The starting design is a nanobody (VHH) that sits with all three CDR loops against the helices of its target, an ESAT-6-like protein from Erysipelotrichaceae.

Target sequence: MRSIAVEPEQLEASAARIEEHNQDYSRAYAQLFDAVDTMKAGWQGKDNTAFSTQISKFQTDFREMSVLCSQYAEFLRNSAKSYRQMQEDLASQAANLAQ

Starting design: QVQLVESGGGLVQAGGSLTLSCVASGRTDSLYIMGWFRQAPGKEREFVAAIYLGVDYTNYADSVKGRFTISRDDAKNTVYLQMNSLKPEETAVYYCAAKKDFLGRKRAESYDYWGQGTQVTVSS

Modelled complex:
């Protein structure tokens, strides 16, 4: 019976997929603000100022999510490196015990 | 505060190419958009291109679309403008600009920070 273990390549592939989705997410919110900017051109009066204040709060939240996604992808890449090191250490210990 | 330093301007023949660079320093984590504007003698400053920071989303003036490319290196806080197939009427001072929100990307008045400008001269 073969053991089932997490492959470092699968962690790296997941990190790459997360980065790709993060790029798509970021493009989508940039497009959203582009559309808002176009729509805002037809607004008049002080609603413009109140809207601009609220938009600034939302834009921060969208960027923070993108940063978190990038940090998670980096965590997965670092975990893959740690897992490879553990596999190498266990292989060394097994060789020593076979003596 | 944010400081913007342009480089790469100069003299080039019509049909030639030139790459401008803009390095941002200071509190650059507050920036959402960086862009390029240009001002020919006797004319108003006009929008050329903009890029959303942290995103592959760009805008171009119609007059430069297909010939100019804006790009970024987030690790270096640097934005580039690759200008191909340059025309004599594109002779101007080119300014790097940056803003702290996503709105008004094509309006010079909405930009919070400006560089000193770099001269681009396109000879016939």
């Amino acid at each position: 019976m073969r053991s089932i273990a997490v492959e470092p390549e699968q962690l790296e592939a997941s990190a790459a997929r997360i980065e790709e989705h993060n790029q798509d997410y970021s493009r989508a919110y940039a497009q959203l603000f582009d559309a808002v900017d176009t729509m805002k051109a037809g607004w008049q009066g002080k609603d413009n100022t109140a809207f601009s204040t609220q938009i600034s709060k939302f834009q921060t939240d969208f960027r923070e999510m993108s940063v978190l996604c990038s940090q998670y992808a980096e965590f997965l890449r670092n975990s893959a490196k740690s897992y490879r090191q553990m596999q190498e250490d266990l292989a060394s210990q097994a060789a020593n015990l076979a003596q | 505060q944010v400081q913007l330093v342009e480089s790469g301007g100069g003299l080039v023949q019509a049909g030639g190419s030139l790459t401008l660079s803009c390095v941002a320093s200071g509190r650059t984590d507050s920036l959402y958009i960086m862009g390029w504007f240009r001002q020919a003698p006797g004319k108003e400053r006009e929008f050329v291109a903009a890029i959303y920071l942290g995103v592959d989303y760009t805008n171009y003036a119609d007059s430069v679309k297909g010939r100019f490319t804006i790009s970024r290196d987030d690790a270096k806080n640097t934005v580039y403008l690759q200008m191909n197939s340059l025309k004599p009427e594109e002779t101007a001072v080119y300014y790097c600009a940056a803003k702290k929100d996503f709105l008004g990307r094509k309006r010079a008045e909405s930009y919070d920070y400006w560089g000193q400008g770099t001269q681009v001269t396109v000879s016939s």

Numbering runs sequentially along each chain, not by an antibody scheme. CDR1 meets target Q59, T60 and R63, CDR2 lies along the stretch from target S26 to D34, and CDR3 reaches target Y29, F33, D34, D37 and Q59. Every structure and outcome here comes from computer prediction, with nothing measured in an experiment. Each round makes its swaps on the incumbent, the best design so far.

Q: Binder Y57 lies against target A30, Q31 and D34 and hydrogen-bonds to D34. What does Y57V do?

A: It is predicted to diminish binding, so the starting design stays. No reliable pose emerges, but valine probably lacks the reach of tyrosine and has no hydroxyl to offer the aspartate.

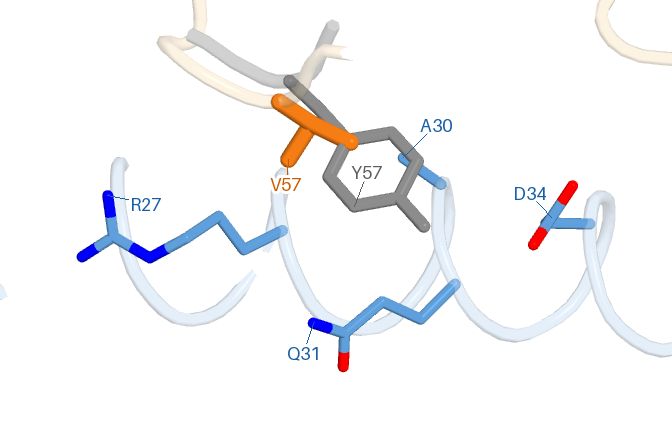
Y57V is shown with the old side chain in gray, the new one in orange and target R27, A30, Q31 and D34 in blue. Each close-up shows one of several predicted models, with close polar atoms joined by dashes; only those that persist from model to model count as bonds in the text.

Q: Binder Y52 rests on target A30, and binder L103 on target D37. How do Y52R and L103I fare together?

A: The variant is a poorer predicted binder and is dropped. Its placement is uncertain, so contacts cannot show whether the added charge or the changed branching is responsible.

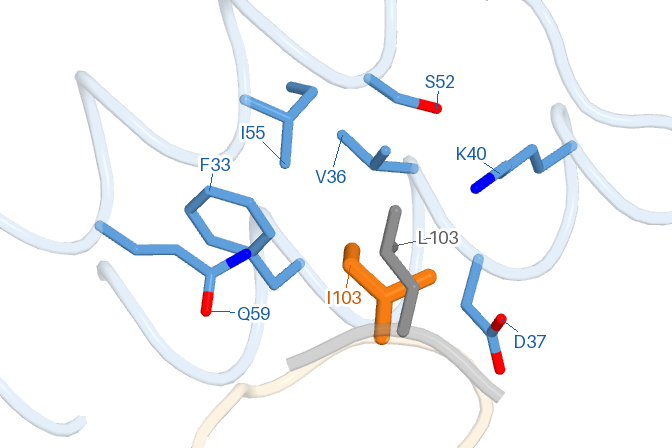
L103I appears among target F33, V36, D37, K40 and S52.

Q: What if Y52R comes with Y57W, replacing both binder tyrosines over target A30, including the one bonded to target D34?

A: This design is predicted to bind worse than the incumbent and has no dependable pose. Losing the hydroxyl at 57 may contribute, though Y52R could matter as much.

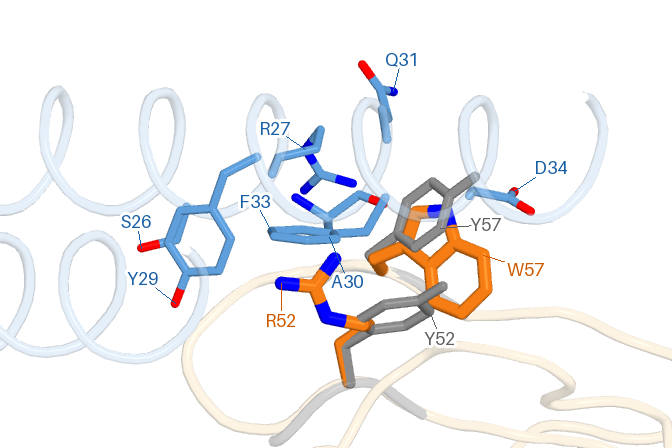
Y57W and Y52R are laid onto the earlier design's pose, near target A30, Q31 and D34.

Q: Binder D101 grazes target Q59, while binder F102 presses on target Y29, F33 and Q59, with a backbone hydrogen bond to Q59. What follows from D101G and F102I?

A: The pair is predicted to boost binding and gives a new incumbent. G101 and I102 make the same contacts as their predecessors, which leaves the gain unexplained. Shedding a charge or fitting a smaller hydrophobic group against the target's rings might help.

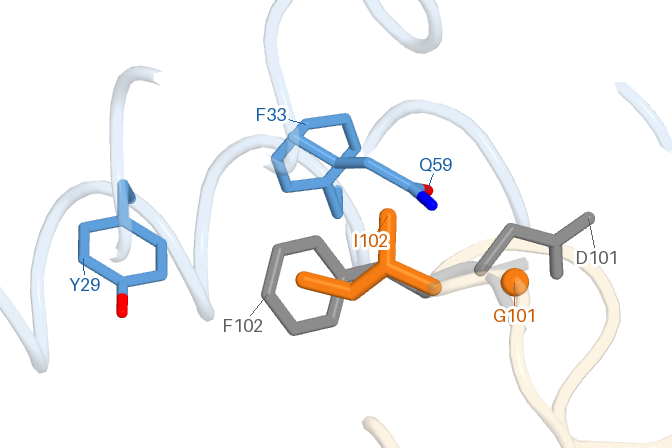
F102I and D101G are drawn with target Y29, F33 and Q59.

Q: Binder I102 now covers target Y29 and F33, and binder R105 forms salt bridges with target D34 and D37. What about I102H with R105Y?

A: The result is predicted to bind worse, and neither swap is kept. The pose is unresolved, but a polar ring may suit the aromatic patch poorly, and tyrosine cannot replace arginine's charge.

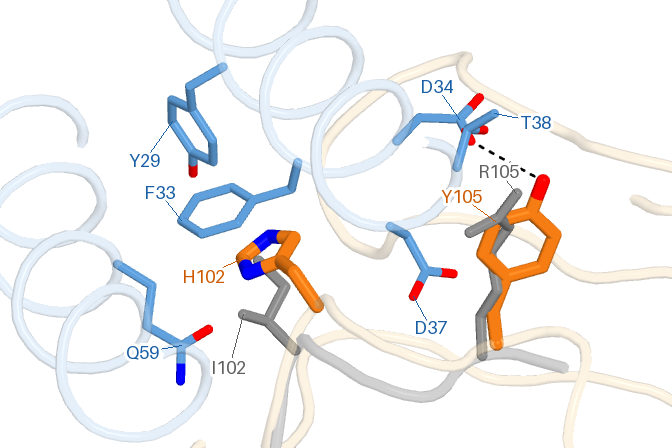
I102H and R105Y appear beside target Y29, F33, D34 and D37.

Q: Binder Y32 leans on target Q59 and R63 and hydrogen-bonds to target T60. What happens with Y32G?

A: This swap alone makes a far poorer predicted binder, with no trustworthy pose, and is discarded. Glycine removes the entire side chain, probably taking away CDR1's main packing surface and loosening the loop.

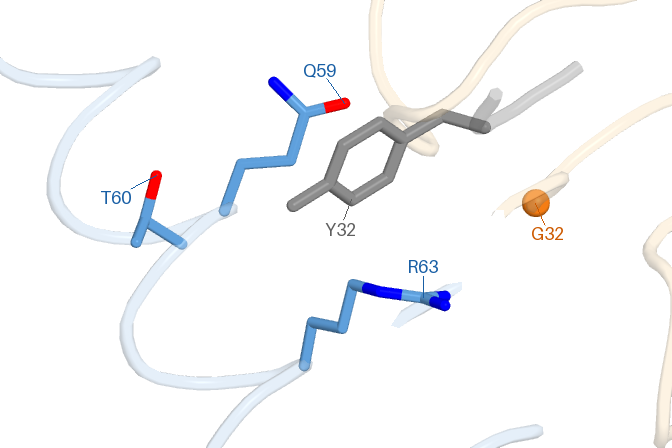
Y32G is shown with target Q59, T60 and R63.

Q: Binder K100 has a backbone hydrogen bond to target Q59, which binder G101 only brushes. How do K100H and G101N compare?

A: They yield a better predicted binder, which becomes the incumbent. H100 keeps the backbone bond, N101 lightly touches target S56 and Q59, and binder I102 loses contact with target Y29. These shifts explain little, though replacing glycine may steady the loop.

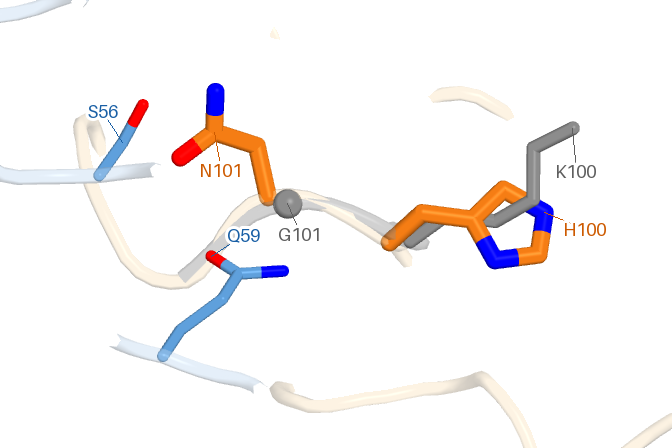
K100H and G101N are seen near target S56 and Q59.

Q: Binder I102 sits on target F33 and Q59, and binder R105 pairs with target D34 and D37. What do I102Y and R105P bring?

A: They are predicted to diminish binding, so the incumbent stands. Y102 adds packing and a hydrogen bond with target Y29, but P105 merely skims target D37. Binder R107 picks up a salt bridge to D37, while binder L53, H100 and L103 lose contacts. Proline may reshape the loop as well as removing a useful charge.

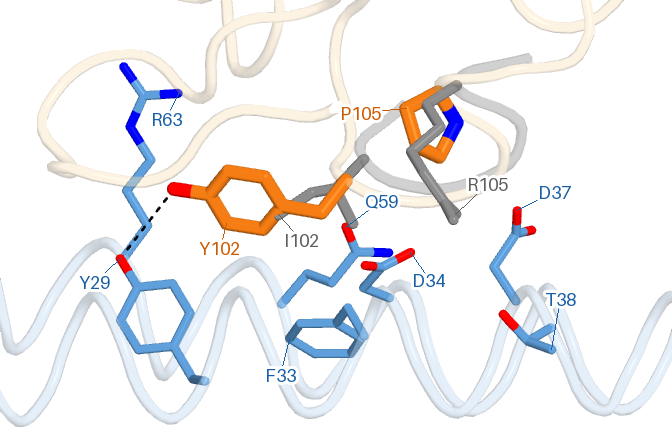
I102Y and R105P are drawn with target Y29, F33, D34 and D37.

Q: Binder L31 makes a backbone hydrogen bond to target R63, and binder L103 nestles among target F33, V36, D37, S52 and S56. What comes of L31Y with L103W?

A: The design is predicted to bind far worse and is set aside. It cannot be placed reliably. Tryptophan may overfill the leucine's site, but this round does not separate the swaps.

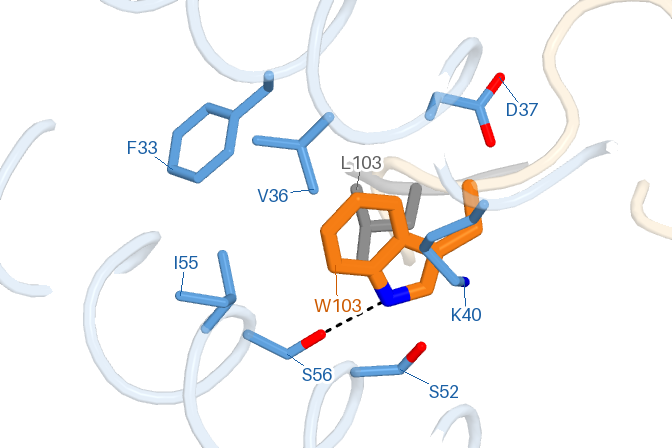
L103W appears among target F33, V36, D37, S52 and S56.

Q: Binder Y57 still hydrogen-bonds to target D34, and binder N101 brushes target S56 and Q59. How does Y57L with N101H turn out?

A: It is a poorer predicted binder and is not carried forward. L57 keeps the packing on target A30, Q31 and D34 but loses the hydrogen bond. H101 bonds to target S56 and binder Y52 to target D34, while binder L53 and D56 lose backbone bonds to the target. As with valine, the missing hydroxyl at 57 is a plausible cost.

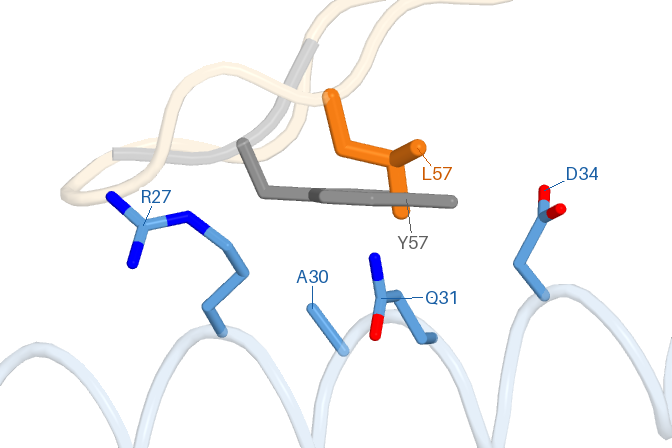
Y57L is shown against target R27, A30, Q31 and D34.

Q: Binder S30 just reaches target R63, beside the backbone bond from binder L31. What is the effect of S30T and L31I?

A: The pair is predicted to diminish binding, leaving the incumbent in place. I31 keeps the bond, T30 has no consistent contact, and binder D56 and N59 lose hydrogen bonds to target R27 and D34, respectively. Branching near the CDR1 backbone may shift the nanobody enough to disturb CDR2.

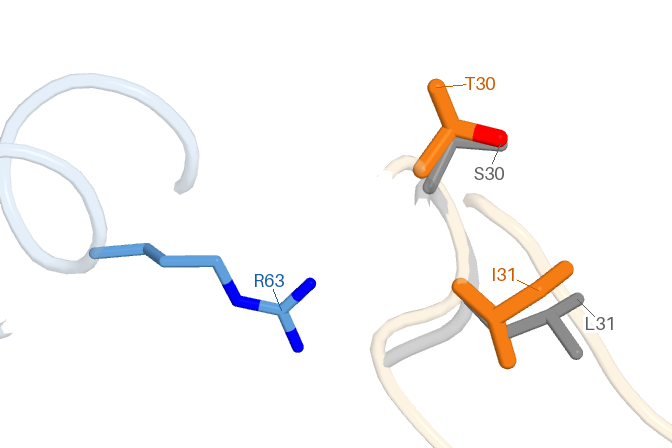
L31I and S30T are drawn beside target R63.

Q: Binder V55 touches target S26 and Y29, and binder G104 has a backbone hydrogen bond to target D37. What about V55T with G104D?

A: This variant is predicted to bind far better and takes over as incumbent. T55 extends its packing to target A30. D104 keeps the backbone bond and forms a salt bridge with target K40, which may outweigh its closeness to the negative D37. Binder R107 no longer sits near the like-charged K40, and binder I102 regains target Y29. Either swap could account for the gain.

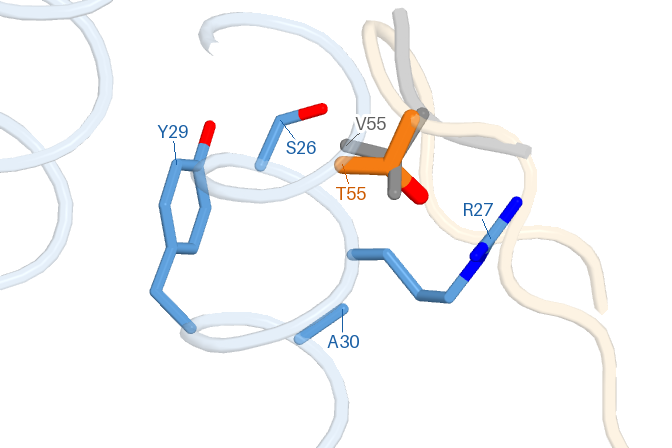
V55T appears with target S26, R27, Y29 and A30.

Q: Binder N101 now hydrogen-bonds to target S56, and binder L103 lies among target F33, V36, D37, S52 and S56. How do N101Y and L103F fare?

A: They make a poorer predicted binder, and both are dropped. F103 also reaches target K40 and I55, but Y101 trades the hydrogen bond for packing, and binder Y57 and I102 lose target R27 and Y29, respectively. The extra bulk may push neighbouring residues off the surface.

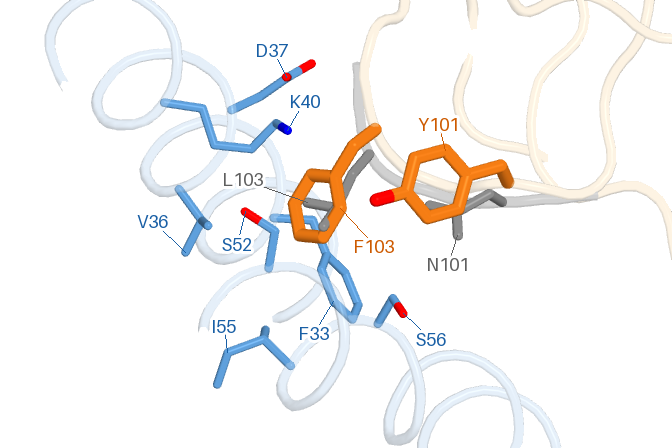
L103F and N101Y are seen with target F33, K40, I55 and S56.

Q: Binder N59, in CDR2, hydrogen-bonds to target D34. What does N59P do?

A: It is predicted to boost binding and is carried forward. P59 hardly contacts D34. Binder L103 gains packing on target K40, and binder R105 settles against D34 while losing its salt bridge to target D37. The contacts give no clear reason, though proline may stiffen the backbone in a useful shape.

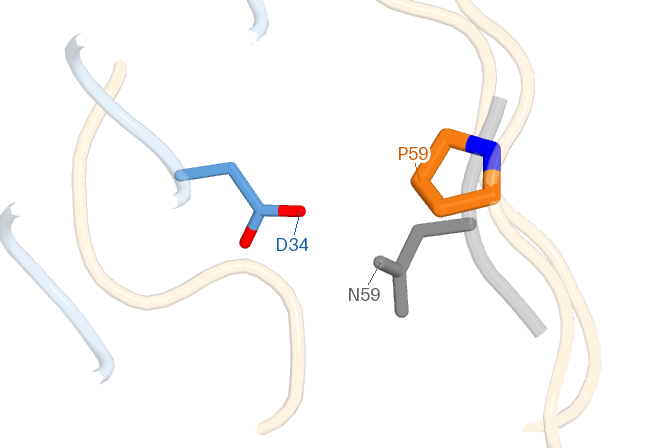
N59P is shown next to target D34.

Q: Binder I102 rests on target Y29, F33 and Q59, and binder D104 pairs with target K40. What follows from I102H and D104K?

A: A far poorer predicted binder results, and the incumbent holds. With no credible pose, the cause is an inference: lysine may repel target K40, and histidine again puts a polar group on the aromatic patch.

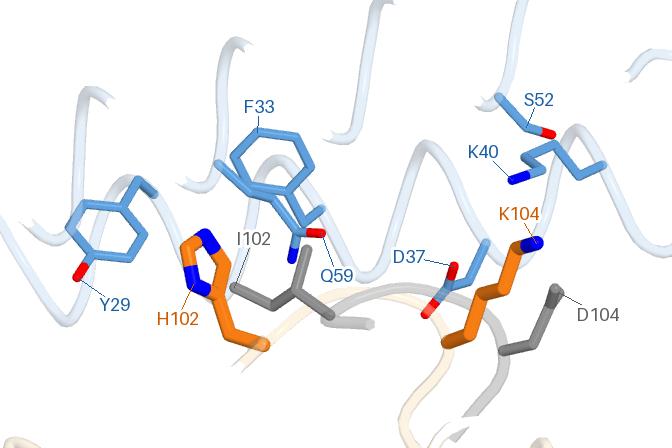
I102H and D104K appear near target Y29, F33, D37 and K40.

Q: Binder T55 contacts target S26, Y29 and A30, and binder N101 hydrogen-bonds to target S56. What happens with T55V and N101D?

A: The design is predicted to bind far worse and is not kept. V55 touches only target S26 and R27. D101 retains the bond, but binder D56 loses packing on target R27, and binder L103 on target K40 and S56. Losing threonine's hydroxyl, restoring a negative charge at 101, or both may unsettle the fit.

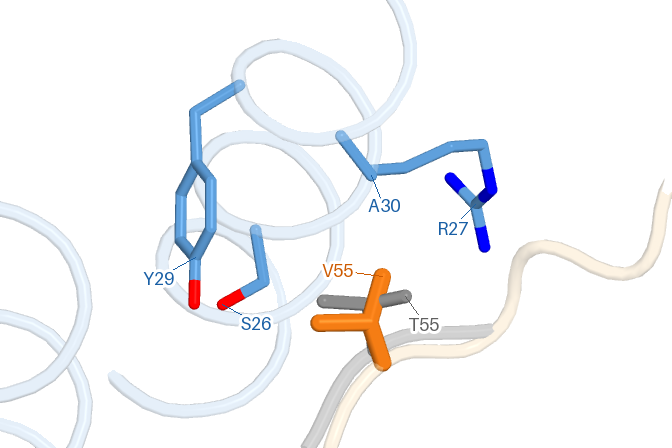
T55V is drawn with target S26, R27, Y29 and A30.

The best design overall carries V55T, N59P, K100H, D101N, F102I and G104D. It has a confidently modelled interface and is predicted to bind far better than the start.

Final design: QVQLVESGGGLVQAGGSLTLSCVASGRTDSLYIMGWFRQAPGKEREFVAAIYLGTDYTPYADSVKGRFTISRDDAKNTVYLQMNSLKPEETAVYYCAAKHNILDRKRAESYDYWGQGTQVTVSS

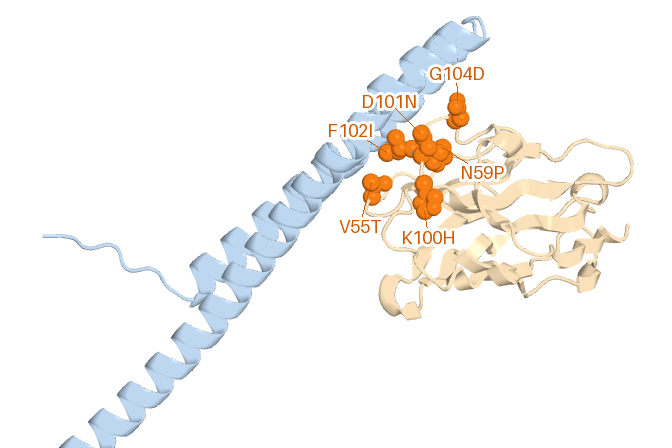
The whole final complex shows the target in pale blue and the binder in pale orange, with side chains that differ from the start as orange spheres.

Against this target, the predictions favor tyrosines at binder 32, lying on target Q59, T60 and R63, and at binder 57, hydrogen-bonding to target D34. In CDR3 they favor medium-sized aliphatic side chains, I102 and L103, around target F33. The preferred charges complement the surface, with binder D104 facing target K40 and binder R105 facing target D34. Small, neutral polar residues appear to suit 55 and 101, and proline suits 59.

The predictions disfavor stripping either tyrosine down to a small residue. Less certainly, because these swaps come in pairs, they argue against polar rings at 102, aromatic bulk at 103, arginine at 52, aspartate at 101, lysine at 104, and replacing L31 or R105.